# Reshaping a two-helix minibinder against a STAS/SEC14 domain protein

Let's begin with the surface we are covering. It belongs to a STAS/SEC14 domain-containing protein from Maribellus and is formed mainly by two helical stretches. One displays aspartates alongside a methionine and a tyrosine. The other mixes hydrophobic side chains with threonines, a glutamate and a lysine. Across them lies a 64-residue binder with two helices of its own.

Here is the target: MANEIYWKNSNIIIRFNGTVTADEIMSVNDLIYGDSRFDSMNYQIFDYSKVEKMAMNEIDSEVIGTLDKTASMWNRKLKVAVVSNNDFIDKLTQTYKKTISDTAWEVRSFPSIDDALQWCEEE

And here is the starting binder: MSLREERAEVIEKVEEVKEEVEEIYRRAERSGDGDWRAELAAARAELRRLVRELIVIEERLEEQ

Backbone model:
Amino acid sequence: MANEIYWKNSNIIIRFNGTVTADEIMSVNDLIYGDSRFDSMNYQIFDYSKVEKMAMNEIDSEVIGTLDKTASMWNRKLKVAVVSNNDFIDKLTQTYKKTISDTAWEVRSFPSIDDALQWCEEE
Amino acid sequence: MSLREERAEVIEKVEEVKEEVEEIYRRAERSGDGDWRAELAAARAELRRLVRELIVIEERLEEQ
């Protein structure tokens, strides 16, 4: 399991590769929520474009969304961009989006990190 | 207890802890202040533990 974390001011980009588990994603989220930059963060980009396997299911996606919903009390307005060209990852993203849909966070999928950055850095 | 029964028990616990997290969210949303971060830490740790447990059970089921 491997990921690379990039900070851009108070914003974050995480690039995953290889096999990704829900535990790895939750570990990244714990780092984000524990960082003082989270309260002023405008966007997160989760880049799965180099991922070989998502070793997780929709139950995991719901858990992650449930935890993120409570984190929205620290940051009311956040863009979450998911970079993927894989239908299964898109399905997991839709489950996450539904789980967190009663917050003001916006969740969108993109085919590339450049497209995600363009959206995240608008307005 | 069979692996399938163990899996069902763990999923039931996942749902229970998800409900606890939802309650923390509703309380925090209503009050605006408090130590919900501390309450959340315990629930987050338990959900992570349960997810790891599910991974192990599912691997064992695939080996049958």

Nothing here is measured: the structures are predictions, and every statement about binding is inferred from them. We compare each variant with the parent sequence, meaning the best design up to that point.

## R44→N

R44→N, on the binder's second helix, is predicted to boost binding greatly. The arginine forms a salt bridge with target D30 and rests against Y33 and L67. Asparagine keeps only the L67 contact and adds a hydrogen bond to target T70. Other contacts disappear too, including the salt bridge from binder R48 to target D23. Why the gain, then? Perhaps a compact polar residue simply fits this space better than a long charged one. We carry N44 forward.

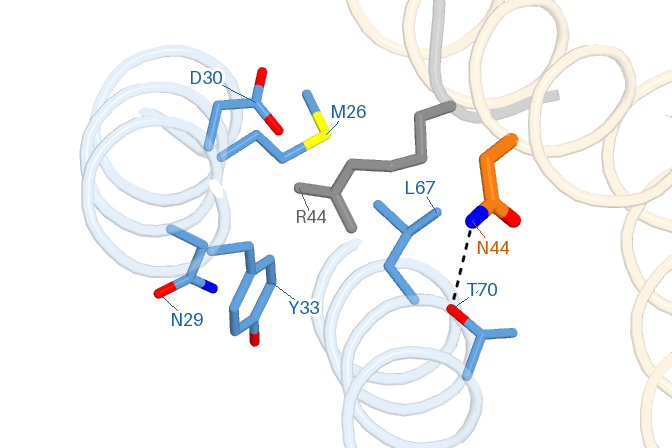
R44→N, with the old side chain in gray, the new one in orange, and target residues including D30, Y33, L67 and T70 in blue. The close-ups each come from a single predicted structure, whose polar contacts are dashed; some don't hold up in repeat predictions, and the text doesn't count them.

## N44→K

With N44→K, the modelled interaction gets weaker. Lysine touches target L67 and hydrogen-bonds to T70, just as asparagine does, while binder R37 loses touch with target W74. The local contacts don't explain the drop, though it fits a preference for a short side chain. N44 stays.

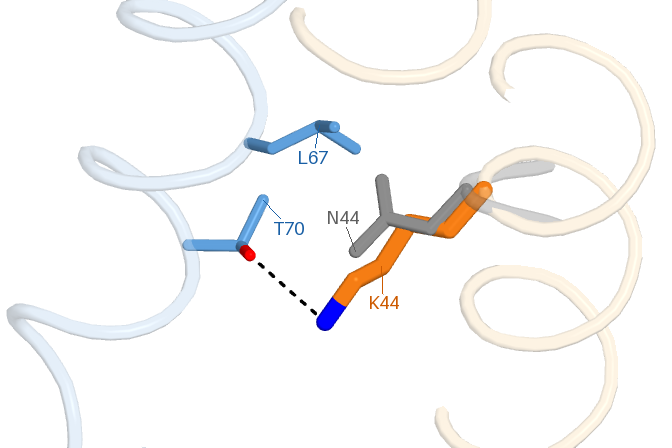
N44→K beside target L67 and T70.

## Y25→Q

Over on the first helix, Y25→Q scores above the parent sequence. Tyrosine lies against target K69 and M73. Glutamine keeps the K69 contact and hydrogen-bonds to target T70 and the backbone of T66, although binder E22 loses its salt bridge to K69. A slimmer, flexible amide may suit this threonine-rich patch better than a ring. Q25 joins the parent sequence.

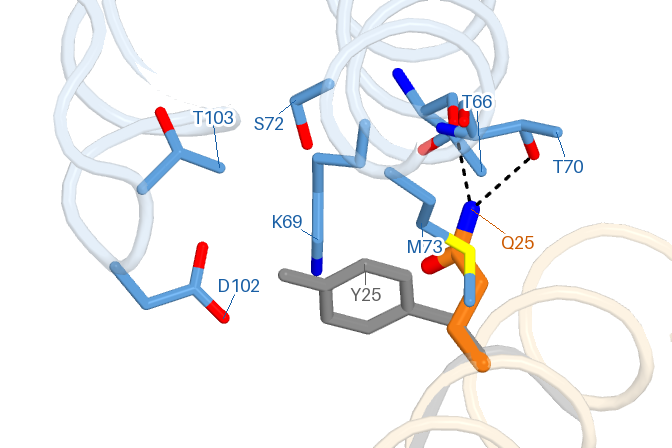
Y25→Q near target T66, K69, T70 and M73.

## K18→H

K18→H, also on the first helix, is predicted to diminish binding sharply. The lysine pairs with target E62 and leans on T66. Histidine is shorter and mostly uncharged, so losing that salt bridge is a plausible cause. However, the variant cannot be placed reliably on the target, so we have no new contacts to inspect. We keep K18.

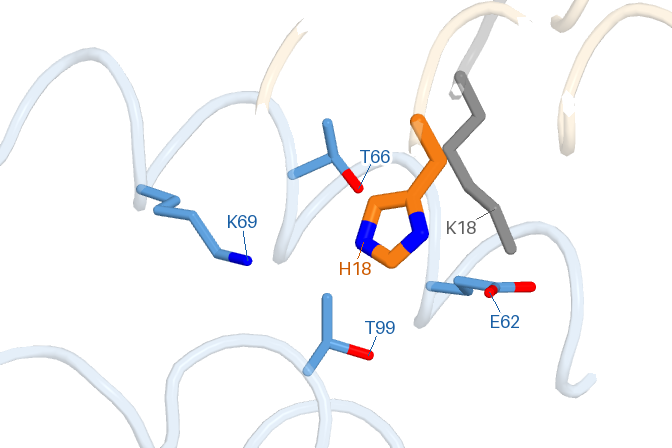
K18→H near target E62, T66 and K69.

## N44→F

Predicted binding is much weaker with N44→F. Asparagine touches target L67 and hydrogen-bonds to T70, whereas phenylalanine is bulkier and its ring cannot make that bond. No trustworthy arrangement of the complex emerges, so crowding is only a guess. The asparagine remains.

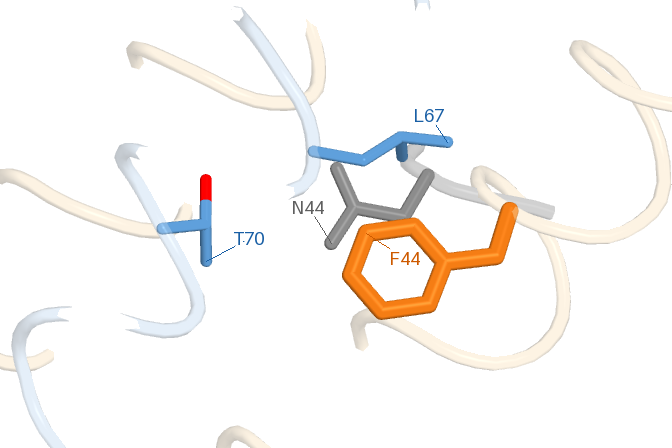
N44→F beside target L67 and T70.

## E22→D

E22→D, on the first helix, is predicted to destabilize the complex. Glutamate only grazes target T66 and K69. Aspartate actually gains a salt bridge to K69, while binder W36 loses contact with target W74. These contacts offer no clear explanation, but notice that a new ion pair does not guarantee a gain. E22 stays.

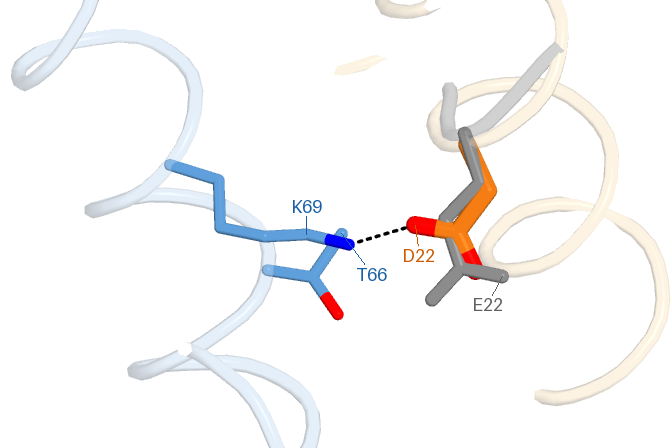
E22→D with target T66 and K69.

## L40→F

The modelled interaction gets stronger with L40→F, on the second helix. Leucine touches only target T70. Phenylalanine reaches Y33, L67, T70, A71 and W74, apparently filling a largely hydrophobic pocket between the target's helices. The neighbors adjust as well: binder V21 settles against target L67 and T70, with a backbone hydrogen bond to T70, while binder Q25 gives up its hydrogen bonds. The parent sequence now carries N44, Q25 and F40.

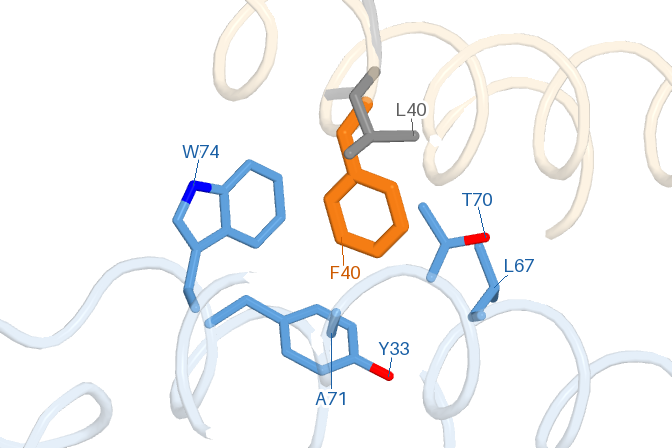
L40→F among target Y33, L67, T70, A71 and W74, with the old binder superimposed on the new pose.

## N44→K alongside F40

In this background, N44→K scores far below the parent sequence. Asparagine now touches just target L67, and lysine adds packing and a hydrogen bond with T70. Meanwhile, binder V21 loses its contacts with L67 and T70. The longer side chain may be disturbing how the first helix sits. We keep N44.

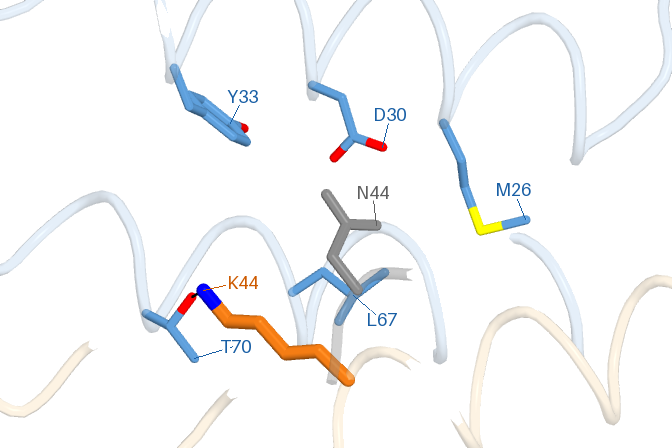
N44→K with target D30, Y33, L67 and T70.

## L61→I

L61→I, near the end of the second helix, is predicted to diminish binding. Neither residue makes lasting contact with the target, so the interface doesn't account for this. Isoleucine's branch close to the backbone is less comfortable in a helix, which might matter. Leucine stays.

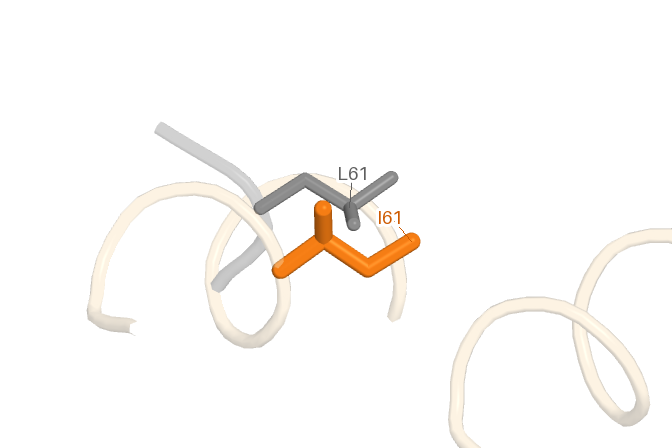
L61→I, with no target residue near enough to be shown.

## E22→D alongside F40

Predicted binding is far weaker when E22→D is made in this parent sequence. Glutamate now rests on target T66, while aspartate merely brushes T66, K69 and T70. Farther off, binder V51 and I55 lose contact with target A22 and T21, respectively. Aspartate's shorter reach or poorer helix-forming tendency could underlie both of its results. We retain E22.

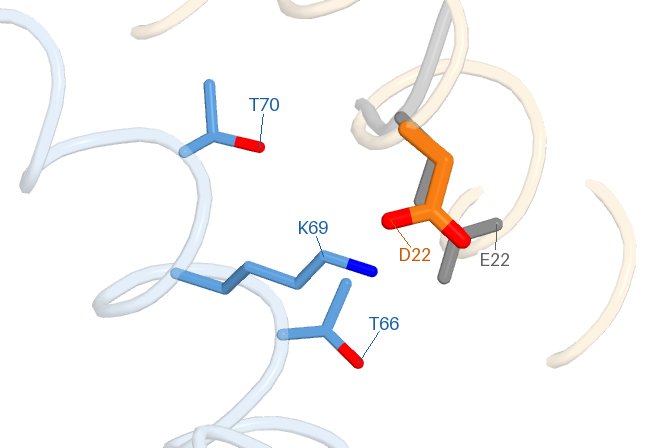
E22→D near target T66, K69 and T70.

## K18→L

K18→L is predicted to destabilize the complex substantially. Leucine preserves the lysine's packing against target V63 and T66 but cannot form its salt bridge to target E62. Binder V21 also loses its backbone hydrogen bond to target T70. Together with the histidine result, this suggests that the positive charge matters. K18 remains.

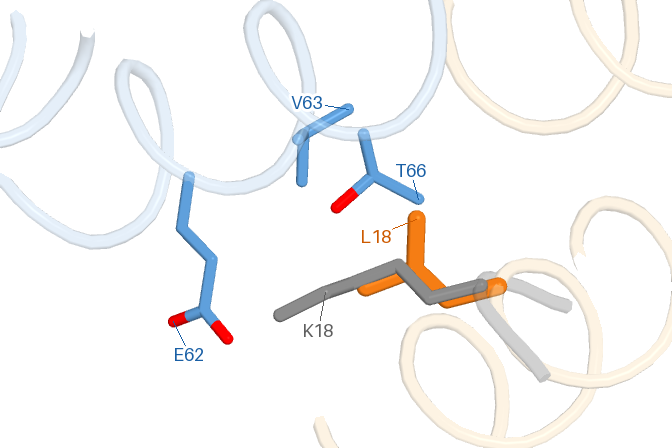
K18→L facing target E62, V63 and T66.

## R48→Q

R48→Q, on the second helix, scores below the parent sequence. Here arginine forms salt bridges with both target D23 and D30 while lying against M26 and S27. Glutamine retains only the M26 contact. A neutral amide seems a poor answer to this acidic patch, and we keep R48.

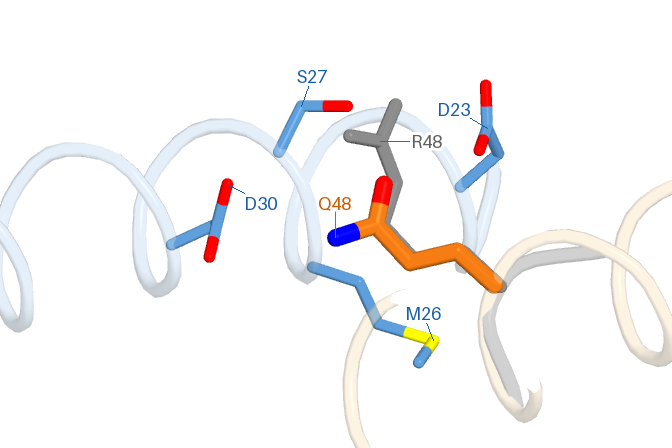
R48→Q with target D23, M26, S27 and D30.

## Q25→W

With Q25→W, the modelled interaction gets weaker. Glutamine now rests on target T70. Tryptophan instead reaches K69, D102 and T103, and hydrogen-bonds to the K69 backbone. Binder E22 gains a salt bridge with K69 but approaches the like-charged target D102, and binder V21 loses its L67 contact and its hydrogen bond to T70. As with tyrosine, a large ring may interfere with the seating of the helix. Q25 stays.

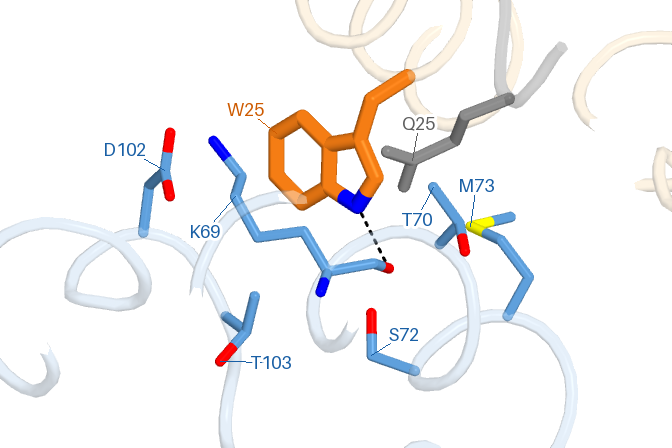
Q25→W near target K69, T70, D102 and T103.

## E58→F

E58→F, late in the second helix, is predicted to diminish binding severely. The glutamate hardly touches target N57, and the variant yields no dependable complex. So slight a contact cannot explain the loss, though a large hydrophobic ring may be unwelcome at this edge. We keep E58.

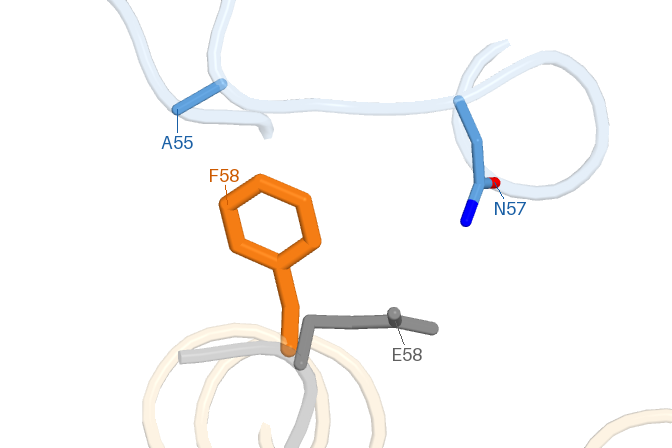
E58→F near target A55 and N57.

## R48→Y

R48→Y scores far below the parent sequence. Tyrosine packs against target M26 and D30 and hydrogen-bonds to D30 and the backbones of M26 and S27. But arginine's salt bridges to D23 and D30 are gone, as are binder V21's contacts with target L67 and T70. Neutral hydrogen bonds apparently cannot replace the charge pairing. R48 remains.

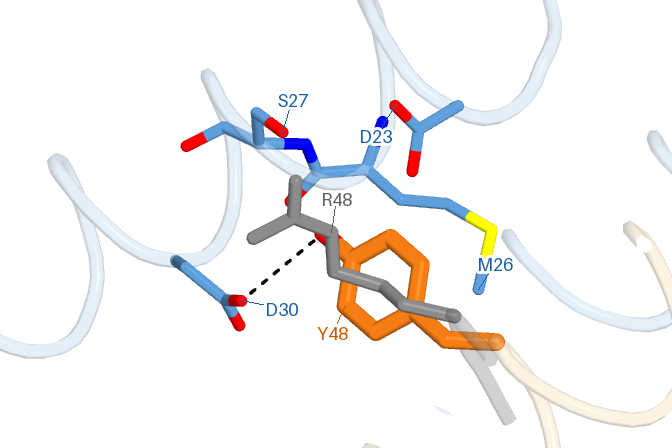
R48→Y against target D23, M26, S27 and D30.

## V21→H

Predicted binding is much weaker with V21→H, on the first helix. Valine nestles against target T66, L67 and T70, with its backbone hydrogen-bonded to T70. Histidine keeps T66 and L67 but loses T70 entirely. The larger, more polar ring probably prevents such a close approach. Valine stays.

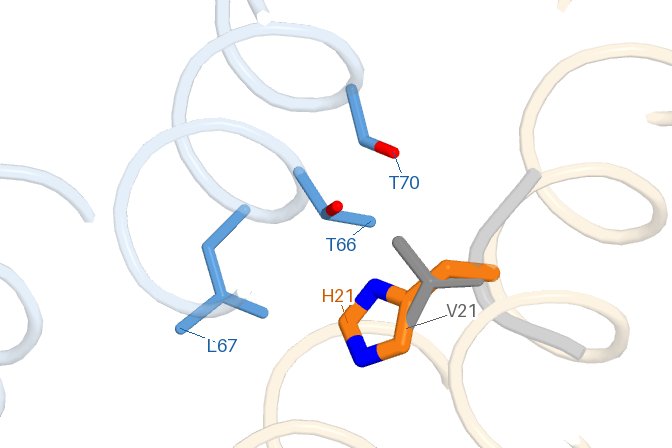
V21→H against target T66, L67 and T70.

## E62→G

E62→G, near the binder's C-terminus, leaves predicted binding essentially unchanged. The binder's glutamate only skims target K53, and glycine makes no persistent contact. This side chain seems to contribute little, and the parent sequence stands.

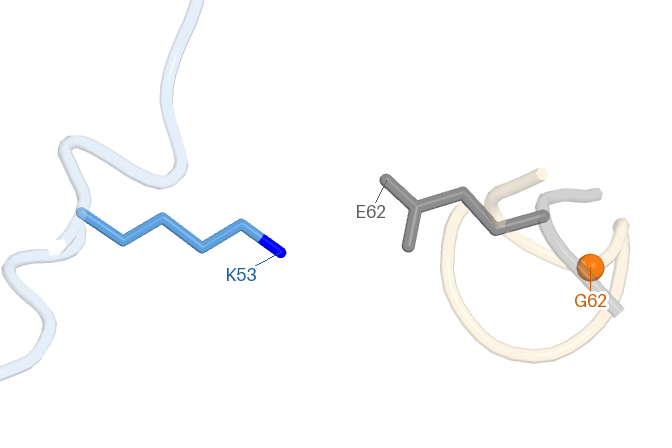
Binder E62→G near target K53.

## R48→K

R48→K is predicted to destabilize the complex. Lysine keeps the salt bridge to target D30 and the M26 contact, and picks up L67, but loses D23 and S27. Binder V21 again loses target L67 and T70. Charge alone appears insufficient: arginine's broad guanidinium group can span both aspartates, which none of its replacements does. We keep R48.

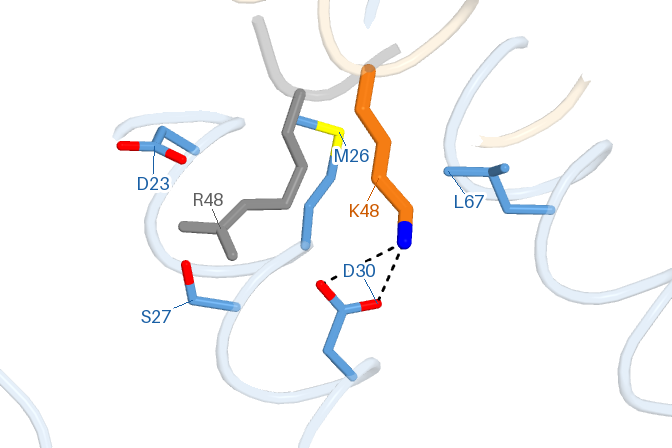
R48→K with target D23, M26, S27, D30 and L67.

## The resulting design

The best design combines R44→N, Y25→Q and L40→F. It scores far above the starting binder, and its interface is predicted with confidence.

Its sequence is: MSLREERAEVIEKVEEVKEEVEEIQRRAERSGDGDWRAEFAAANAELRRLVRELIVIEERLEEQ

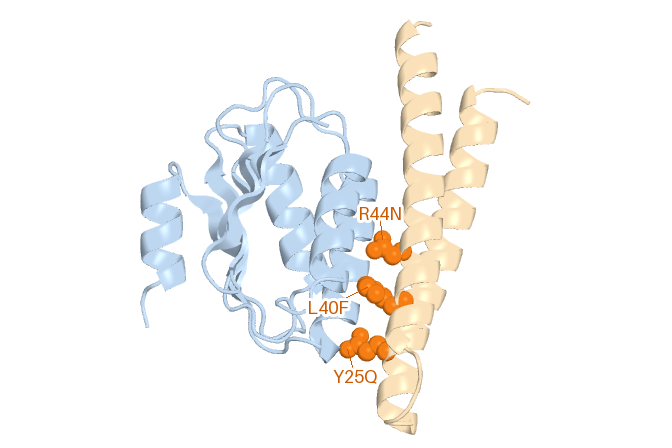
The whole final complex, with the target in pale blue, the binder in pale orange and the substituted side chains as orange spheres.

## What this target wants

So what do the predictions favor? At the center, they favor phenylalanine at binder position 40, filling the pocket lined by target Y33, L67, T70, A71 and W74. Around it, they prefer modest side chains: valine at 21 against the target's T66, L67 and T70, asparagine at 44 beside L67, and glutamine at 25 over T70. Binder I11, L47, V51 and I55 add hydrophobic contacts, though these positions are untested.

The predictions also favor well-placed positive charges, with lysine at 18 facing target E62 and arginine at 48 spanning target D23 and D30. Binder R37 and R52, also untested, pair with target D39 and D23, respectively.

They disfavor rings at binder positions 21, 25, 44 and 58, long cations at 44, aspartate at 22, isoleucine at 61 and every replacement tried at 18 or 48. And they caution against judging a substitution by its new contacts alone, because several weaker variants gain contacts locally while binder V21 loses its hold on target T70.